Client: The target is the Response regulator receiver domain-containing protein from Thalassobaculum. All structures and binding outcomes here are computed, judged from modelled complexes and their interface scores, not measured.

Target sequence: MTKICLVEDDPDLRENLAVVLGRADYDVRTASNGVHAIPMLLDWRPDMVVCDMLMPDGEGFEVLRSVQSTLPDTSFVMMSGAIGEVADVLEAARLLGADAILRKPFTPDELLETLARLRNQARTAVNVSAT

Starting binder, a nanobody, with each chain numbered sequentially: QVKLEESGGGSVQAGGSLRLSCAASGHTENVLYMGWFRQVPGKEREGVARIETDDGSTWYADSVRDRFTISQDNAKNTVYLQMNSLKLEDTAIYYCTLFQQPPNSPNVYLMVWGQGTQVTVSS

Co-folded model of the target and the binder:
């Protein structure tokens, strides 16, 4: 069962997304900030992280850096702000190389389709490496 | 799905040159840019160079500016990284990347990664 760490400081959005992911048969653990997320990442070692980059003081980027340095096989999905911030989304992708970016507002289907694509890519990469 | 195929890596002496190539195939609609990241084992990935597919605008990391040049072919599905004046610190795995907004998913952006190609610079 694919393990997802969901990092989101808005409690209503966090719970709503956790329900969506749970109904799609993901094993979901949540964190409300980077301080709680990073120890969980190191201990639980999820297959994917879905992280809100709008958290204060650059906490989302700290989570991303932790994943990149300690969890090289973990896919990272950024959640980003409203449509007027396309430049910020492109800059994040250019500098940090997240595996996917979901610009709010996004639909549950957009989230689930994105995660399914990343899960299939991880399976393909593992098979290529084993040969 | 999009597939990226890198080529052109290898070993070279410091001060030398290499040219990396990356060809994209499959569902290449709505590609915003293609580019290169690199990773030294045990360190974070870092961006190296990118080219926007629409207008050809480029970006370079400060550590490679004026030594590396990114370009694309006329069909804009292949990018090249010309690496000149190579230094020992340029030794890394170089990953081709593609940044895409898939059709029918206006709020989704995907970073597609190649398998990586080793570049080794020796003294």
């Amino acid at each position: 069962m694919t393990k997802i760490c969901l990092v989101e400081d808005d409690p209503d959005l966090r719970e709503n997304l956790a329900v969506v992911l749970g109904r799609a048969d993901y094993d979901v653990r949540t964190a409300s900030n980077g301080v709680h997320a990073i120890p969980m990442l190191l201990d639980w070692r999820p297959d994917m992280v879905v992280c809100d980059m709008l958290m204060p003081d650059g906490e989302g980027f700290e989570v991303l850096r932790s994943v990149q340095s300690t969890l090289p096989d973990t896919s990272f999905v950024m959640m980003s702000g409203a449509i007027g911030e396309v430049a910020d989304v492109l800059e994040a992708a250019r500098l940090l190389g997240a595996d996917a970016i979901l610009r709010k507002p996004f639909t549950p289907d957009e989230l689930l389709e994105t995660l399914a694509r990343l899960r299939n890519q991880a399976r393909t990469a593992v098979n290529v490496s084993a040969t | 799905q999009v597939k990226l195929e890198e080529s052109g890596g290898g070993s070279v002496q410091a001060g030398g040159s290499l040219r990396l190539s990356c060809a994209a195939s499959g569902h290449t609609e709505n590609v915003l840019y293609m580019g290169w990241f690199r990773q030294v084992p045990g360190k974070e990935r870092e961006g190296v160079a990118r080219i926007e597919t629409d207008d050809g605008s480029t970006w370079y990391a400060d550590s490679v500016r004026d030594r590396f040049t990114i370009s694309q072919d006329n069909a804009k599905n292949t990018v090249y990284l010309q690496m000149n004046s190579l230094k020992l610190e340029d030794t890394a795995i170089y990953y081709c990347t593609l940044f895409q907004q898939p059709p029918n998913s206006p709020n989704v952006y995907l970073m597609v990664w190649g398998q990586g190609t080793q570049v080794t610079v020796s003294s």

Client: The first candidate carries L32F in CDR1 and Y109P in CDR3. Do these substitutions cost us anything in binding to the target?

Consultant: Yes, a large loss is predicted, so the starting design remains the working design. Tyr109 packs on the target's Val89 and Ile101, pairs with Ile101 backbone to backbone, and hydrogen-bonds to Arg103. Leu32 only grazes Leu90. The variant has no reliable modelled pose, so its new contacts can't be read. Proline removes the aromatic ring and is a poor backbone hydrogen-bonder, which may be the problem, though L32F isn't ruled out.

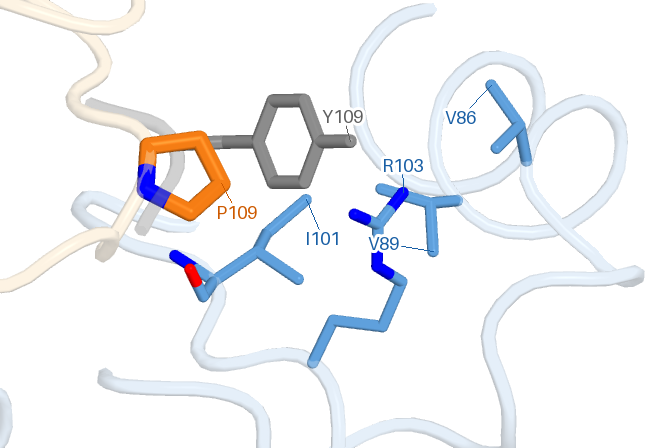
Y109P near the target's Val86, Val89, Ile101 and Arg103 (blue), with the old side chain gray and the new one orange, laid onto the earlier design's pose. Dashes in these pictures mark polar contacts in a single prediction; the text goes by what most predictions agree on, which may be fewer bonds.

Client: Verdict on E52A, in CDR2, with M111F, in CDR3?

Consultant: Detrimental, and by a wide margin in the predictions; the working design stays. Glu52 forms a salt bridge with the target's Arg94, which alanine, having no charge, cannot make. Met111 packs on Ala93 and Asp99 and shares a backbone-to-backbone hydrogen bond with Asp99. The model doesn't settle on a dependable placement for the variant, so the two effects can't be separated.

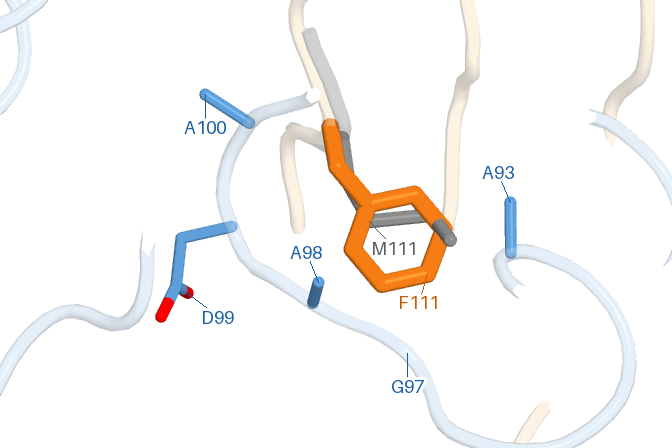
M111F beside the target's Ala93, Gly97, Ala98, Asp99 and Ala100, laid onto the earlier design's pose.

Client: With E52W and Q101W, the latter in CDR3, is binding to the target tightened or loosened?

Consultant: Loosened, and greatly, by the predictions. The candidate is dropped. Tryptophan at 52 again gives up the negative charge that faces the target's Arg94, a plausible reason for the loss. Gln101 has no lasting contact with the target to lose, but a bulky ring there could still disturb the loop. With no trustworthy pose, the blame can't be divided.

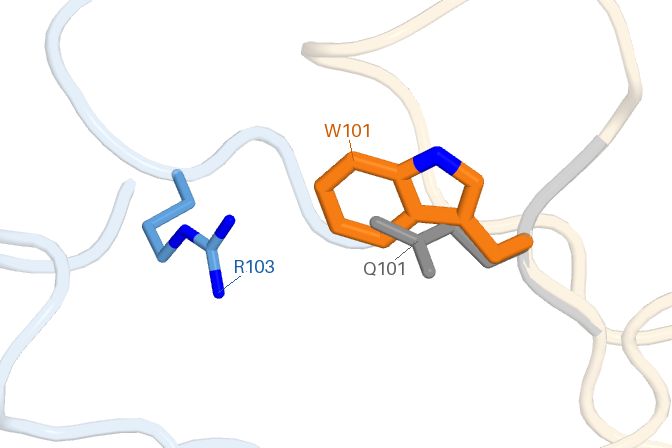
Q101W near the target's Arg103, laid onto the earlier design's pose.

Client: Could you say whether S105P plus L110F, both in CDR3, is a favourable change for binding the target?

Consultant: No, unfavourable, with a large predicted loss, and the working design is unchanged. Ser105 lies at the edge of the target's Glu110 and Glu113, touching them only lightly, while Leu110 packs on Arg117. Neither contact looks weighty enough to explain so large a drop. Proline's rigidity may upset the loop, but this candidate alone can't show that, and its pose is unreliable.

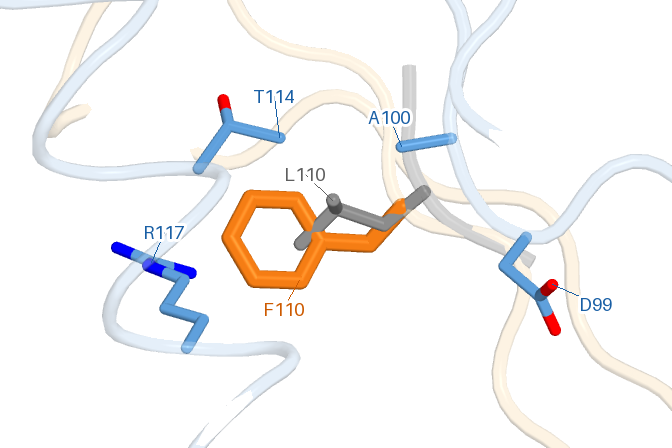
L110F near the target's Asp99, Ala100, Thr114 and Arg117, laid onto the earlier design's pose.

Client: Any binding benefit from P106K and Y109W, again in CDR3?

Consultant: No benefit and no harm predicted; the working design is kept. Trp109 retains the backbone pairing with the target's Ile101 and packs on Ile101 and Arg103, though it gives up Val89 and the side-chain hydrogen bond to Arg103. An aromatic ring probably preserves most of what Tyr109 offers. Lys106 merely brushes Glu110, much as Pro106 does, despite the opposite charge.

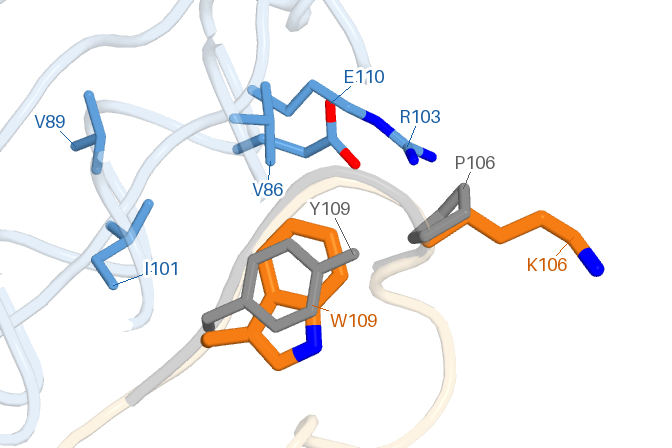
Y109W and P106K with the target's Val86, Val89, Ile101, Arg103 and Glu110.

Client: Does E29D, in CDR1, together with S105P cost us anything in binding to the target?

Consultant: Yes, a large predicted loss, and neither substitution is carried forward. Glu29 has no steady contact with the target, and aspartate keeps its charge. S105P has now appeared in two candidates with different partners, both far weaker in the predictions. That points towards the rigid proline, without proving it. Once more the modelled pose is too uncertain to interpret.

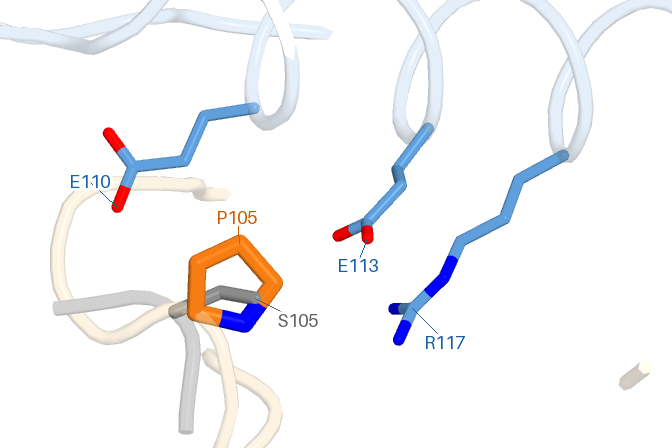
S105P near the target's Glu110, Glu113 and Arg117.

Client: Verdict on S105Y with N107Y, both in CDR3?

Consultant: Detrimental, by a plain margin in the predictions; the working design stands. Tyr105 gains packing on the target's Glu110 and Glu113. Tyr107 keeps the backbone pairing with Arg103, but loses packing on Phe106, the backbone hydrogen bond to Glu110, and the side-chain hydrogen bond to the backbone of Pro105. Asparagine's small polar side chain probably suits this spot better, though the pair wasn't split.

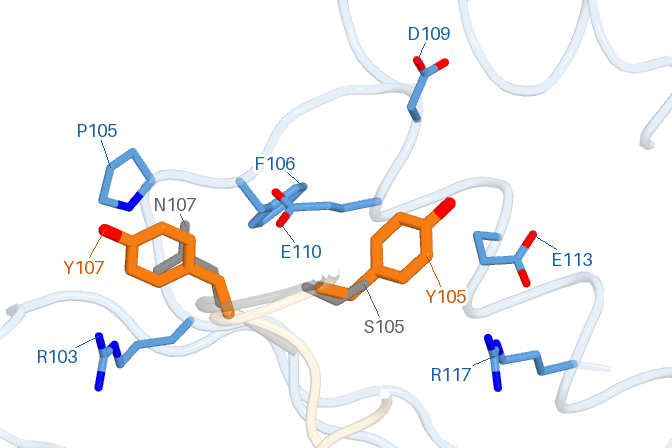
N107Y and S105Y with the target's Arg103, Pro105, Phe106, Asp109, Glu110, Glu113 and Arg117.

Client: With V108H and M111T in CDR3, is binding to the target tightened or loosened?

Consultant: Loosened, by a large predicted margin, so nothing changes in the working design. Val108 packs on the target's Leu102 and Glu110, and histidine's polar ring may be a poorer match for Leu102. Met111 supplies packing on Ala93 and Asp99. The variant's placement isn't credible enough to show which contacts survive, so neither substitution can be singled out.

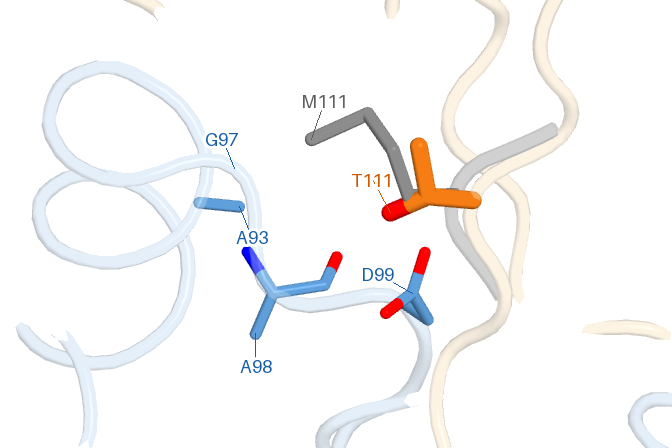
M111T near the target's Ala93, Gly97, Ala98 and Asp99, laid onto the earlier design's pose.

Client: Could you say whether F99L with M111F, both in CDR3, is a favourable change for binding the target?

Consultant: No, unfavourable; binding is predicted to be weaker, and the candidate is set aside. Phe99 packs on the target's Leu90, Ala93 and Ile101. Leucine is still greasy but lacks the ring, which may leave that patch less well covered. M111F has now been in two losing pairs, each time with a partner that could share the fault. The uncertain pose offers no further help.

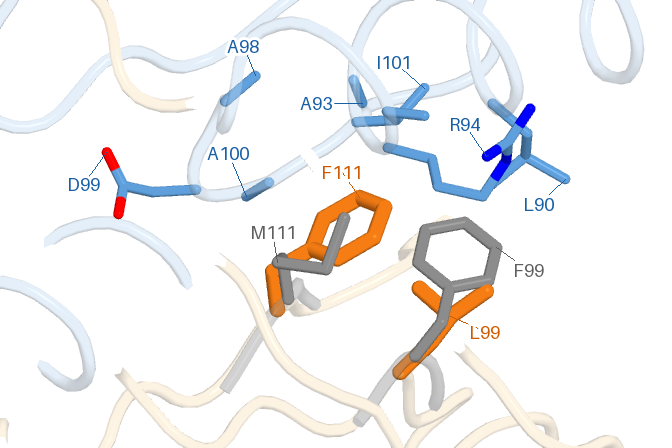
M111F and F99L with the target's Leu90, Ala93, Arg94, Ala98, Asp99, Ala100 and Ile101.

Client: Any binding benefit from P106L and L110F, also in CDR3?

Consultant: Neither benefit nor harm is predicted, and the working design is retained. Phe110 spreads over the target's Ala100, Thr114, Arg117 and Leu118, where Leu110 packs on Arg117 alone. Against that, the binder's Pro102 loses its packing on Arg117 and Asn107 its backbone hydrogen bond to Glu110, so the gains may simply be offset. Leu106 stays peripheral. L110F is tolerated here, which makes S105P the likelier culprit in their earlier pairing.

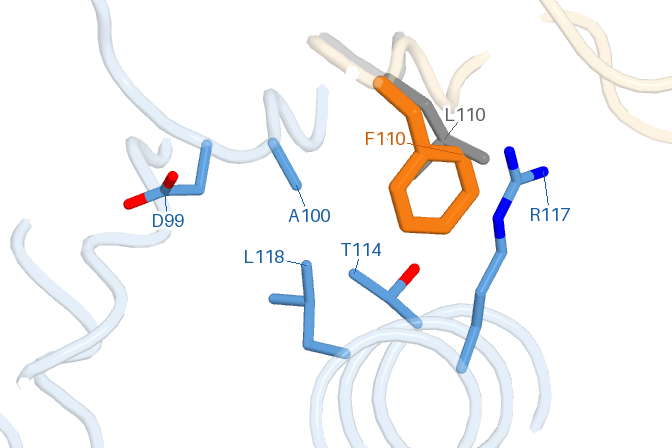
L110F with the target's Asp99, Ala100, Thr114, Arg117 and Leu118.

Client: Does Y33F, in CDR1, with M111R, in CDR3, cost us anything in binding to the target?

Consultant: No, binding improves greatly in the predictions, and both substitutions enter the working design. Phe33 still packs on the target's Arg94. Arg111 keeps the backbone pairing with Asp99, adds side-chain hydrogen bonds to the backbones of Ala93 and Ala98, and gains a backbone hydrogen bond to Gln121. Its long, positively charged side chain seems suited to this polar stretch beside Asp99. The contacts favour M111R as the main cause, but Y33F came with it.

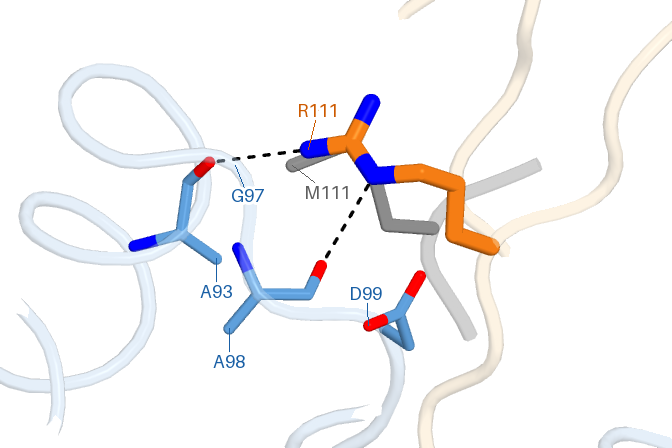
M111R with the target's Ala93, Gly97, Ala98 and Asp99.

Client: From that new working design, what is the verdict on N104G with S105M in CDR3?

Consultant: Beneficial, by a plain predicted margin, and both are carried forward. Met105 packs on the target's Glu113, where Ser105 only skimmed Glu110. Methionine's longer side chain probably accounts for that reach. Position 104 has no steady target contact before or after, so any contribution from glycine is invisible here. The binder's Val108 also gains packing on Thr114.

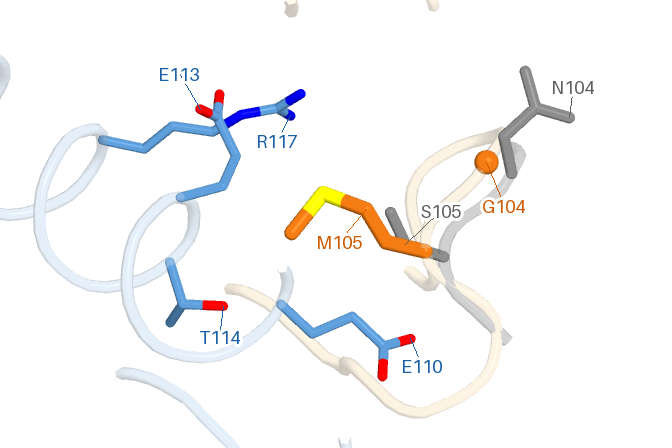
S105M and N104G with the target's Glu110, Glu113, Thr114 and Arg117.

Client: With F33L in CDR1 and R50H in CDR2, is binding to the target tightened or loosened?

Consultant: Tightened, by a plain margin in the predictions, so both join the working design. Leu33 packs on the target's Ala93 as well as Arg94. His50 still packs on Arg94, losing Arg50's side-chain hydrogen bond to that residue's backbone but also the crowding of two like charges, which may be a relief. Elsewhere, Gln39 gains a side-chain hydrogen bond to the backbone of Gln68, while Tyr109 gives up packing on Val86 and Leu90.

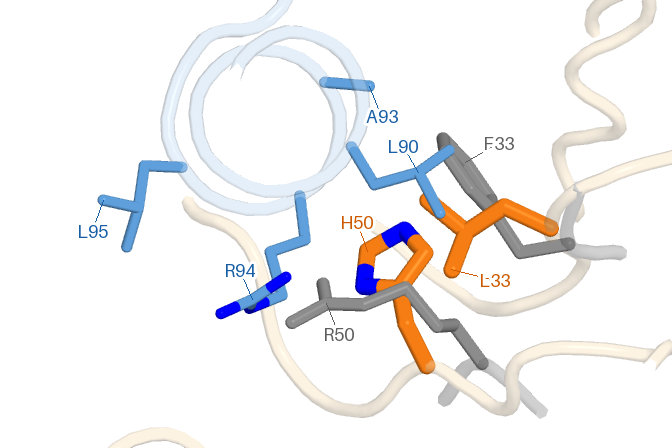
R50H and F33L with the target's Leu90, Ala93, Arg94 and Leu95.

Client: Could you say whether W59E, in CDR2, plus N107E, in CDR3, is a favourable change for binding the target?

Consultant: No, unfavourable; weaker binding is predicted, and the working design stays put. Trp59 packs on the target's Arg94 and Leu95. Glu59 keeps only Arg94 and sits near the like-charged Glu91. Glu107 gains a salt bridge with Arg103 but loses asparagine's side-chain hydrogen bonds to Glu110 and the backbone of Pro105. Extra negative charge close to target glutamates may hurt at both positions.

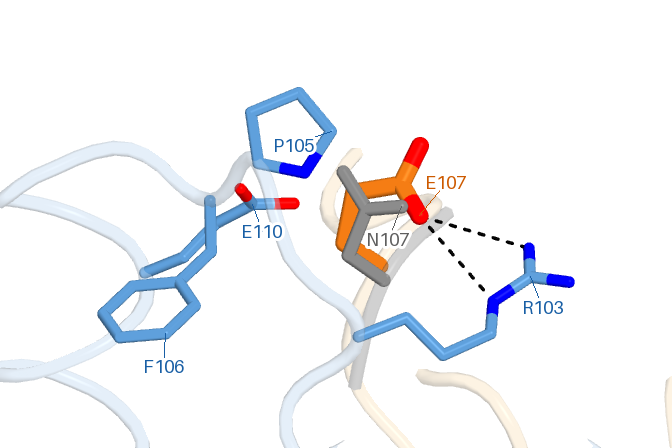
N107E with the target's Arg103, Pro105, Phe106 and Glu110.

Client: Any binding benefit from H50E in CDR2 with N107W in CDR3?

Consultant: None; a large loss is predicted, and neither is kept. Glu50 does form a salt bridge with the target's Arg94, and Trp107 packs more widely, reaching Lys104 and Pro105. But Trp107 loses all of asparagine's side-chain hydrogen bonds, and Leu33 no longer packs on Ala93 or Arg94. Lost polar contacts may contribute, yet the listed changes don't fully explain so large a drop.

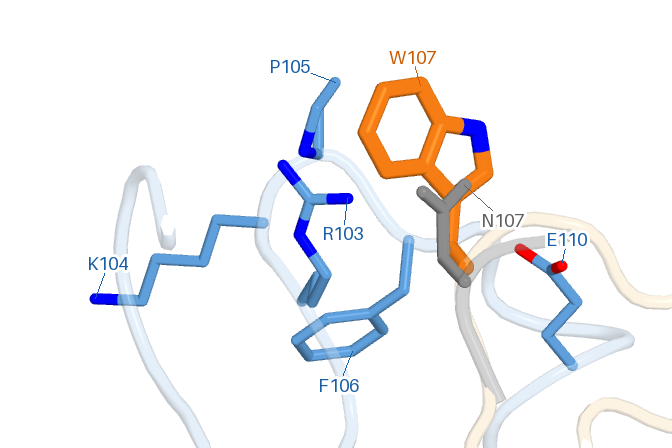
N107W with the target's Arg103, Lys104, Pro105, Phe106 and Glu110.

Client: Do F99D and Y109E, both in CDR3, cost us anything in binding to the target?

Consultant: Yes, binding is predicted to weaken, and the working design is unchanged. Asp99 gives up Phe99's packing on the target's Val89, Ala93 and Ile101. Glu109 keeps the backbone pairing with Ile101 and gains salt bridges with Arg94 and Arg103, but the binder's whole pose shifts. Trading two aromatic rings for charges probably suits this greasy patch badly, whatever the salt bridges add.

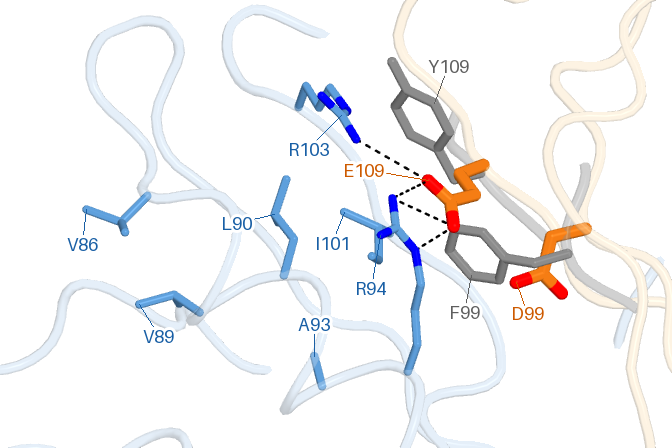
Y109E and F99D with the target's Val86, Val89, Leu90, Ala93, Arg94, Ile101 and Arg103.

Client: Verdict on P106V with N107R, both in CDR3?

Consultant: Detrimental, by a plain predicted margin, so the working design stands. Val106 touches the target as lightly as Pro106. Arg107 keeps the backbone hydrogen bonds to Arg103 and Glu110, but not asparagine's side-chain hydrogen bonds to Arg103, Glu110 and the backbone of Pro105. That loss is the likelier reason, though the two substitutions weren't tested apart.

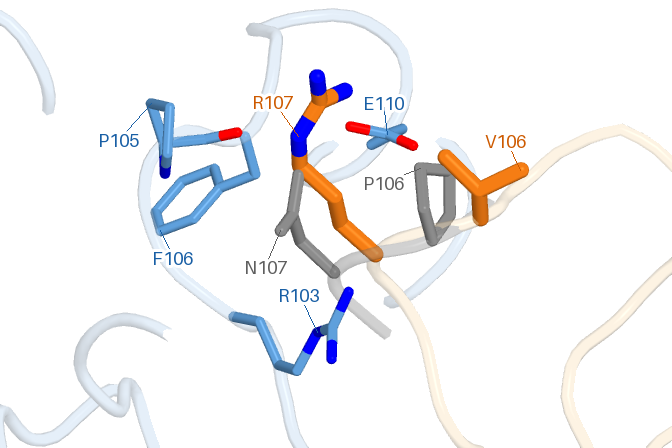
N107R and P106V with the target's Arg103, Pro105, Phe106 and Glu110.

Client: Which design is the best overall?

Consultant: The working design that gained F33L and R50H. Relative to the start it carries Y33L, R50H, N104G, S105M and M111R, and its predicted binding is far better.

Final binder sequence: QVKLEESGGGSVQAGGSLRLSCAASGHTENVLLMGWFRQVPGKEREGVAHIETDDGSTWYADSVRDRFTISQDNAKNTVYLQMNSLKLEDTAIYYCTLFQQPPGMPNVYLRVWGQGTQVTVSS

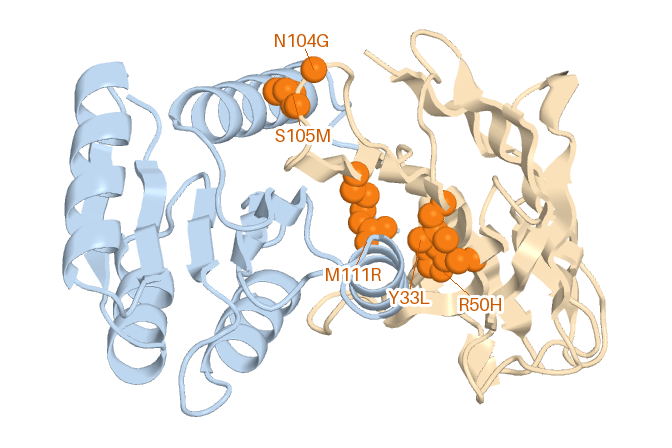
The whole final complex, with the target pale blue, the binder pale orange, and the side chains that differ from the start shown as orange spheres.

Client: So what does this target want from a binder?

Consultant: The predictions favour a CDR3 that pairs along the target's 99–103 stretch, with CDR1 and CDR2 gathered around Arg94.

At 111, they favour a long, positively charged arginine; threonine and phenylalanine appear only in losing pairs. At 107, keep asparagine: tyrosine, glutamate, tryptophan and arginine all lose its side-chain hydrogen bond to the backbone of Pro105, and all sit in weaker candidates, each with a partner substitution. At 99 and 109, aromatic rings suit the greasy patch around Val89, Ala93 and Ile101. Tryptophan is tolerated at 109, while proline and glutamate look risky.

Around Arg94, leucine at 33, histidine at 50 and tryptophan at 59 make up the favoured set. A new salt bridge there is no guarantee of gain, as H50E shows in its pairing. Glu52 is best left alone, since both replacements came in much weaker candidates, although in the final model it packs on Leu90 rather than bridging to Arg94.

At 105, a long, flexible methionine looks good and proline is best avoided. Valine at 108 is a sensible choice to keep. Leucine or phenylalanine can serve at 110, and 106 seems forgiving. Most substitutions were judged in pairs, so these are leanings from predictions, and whether the final design truly binds remains unknown.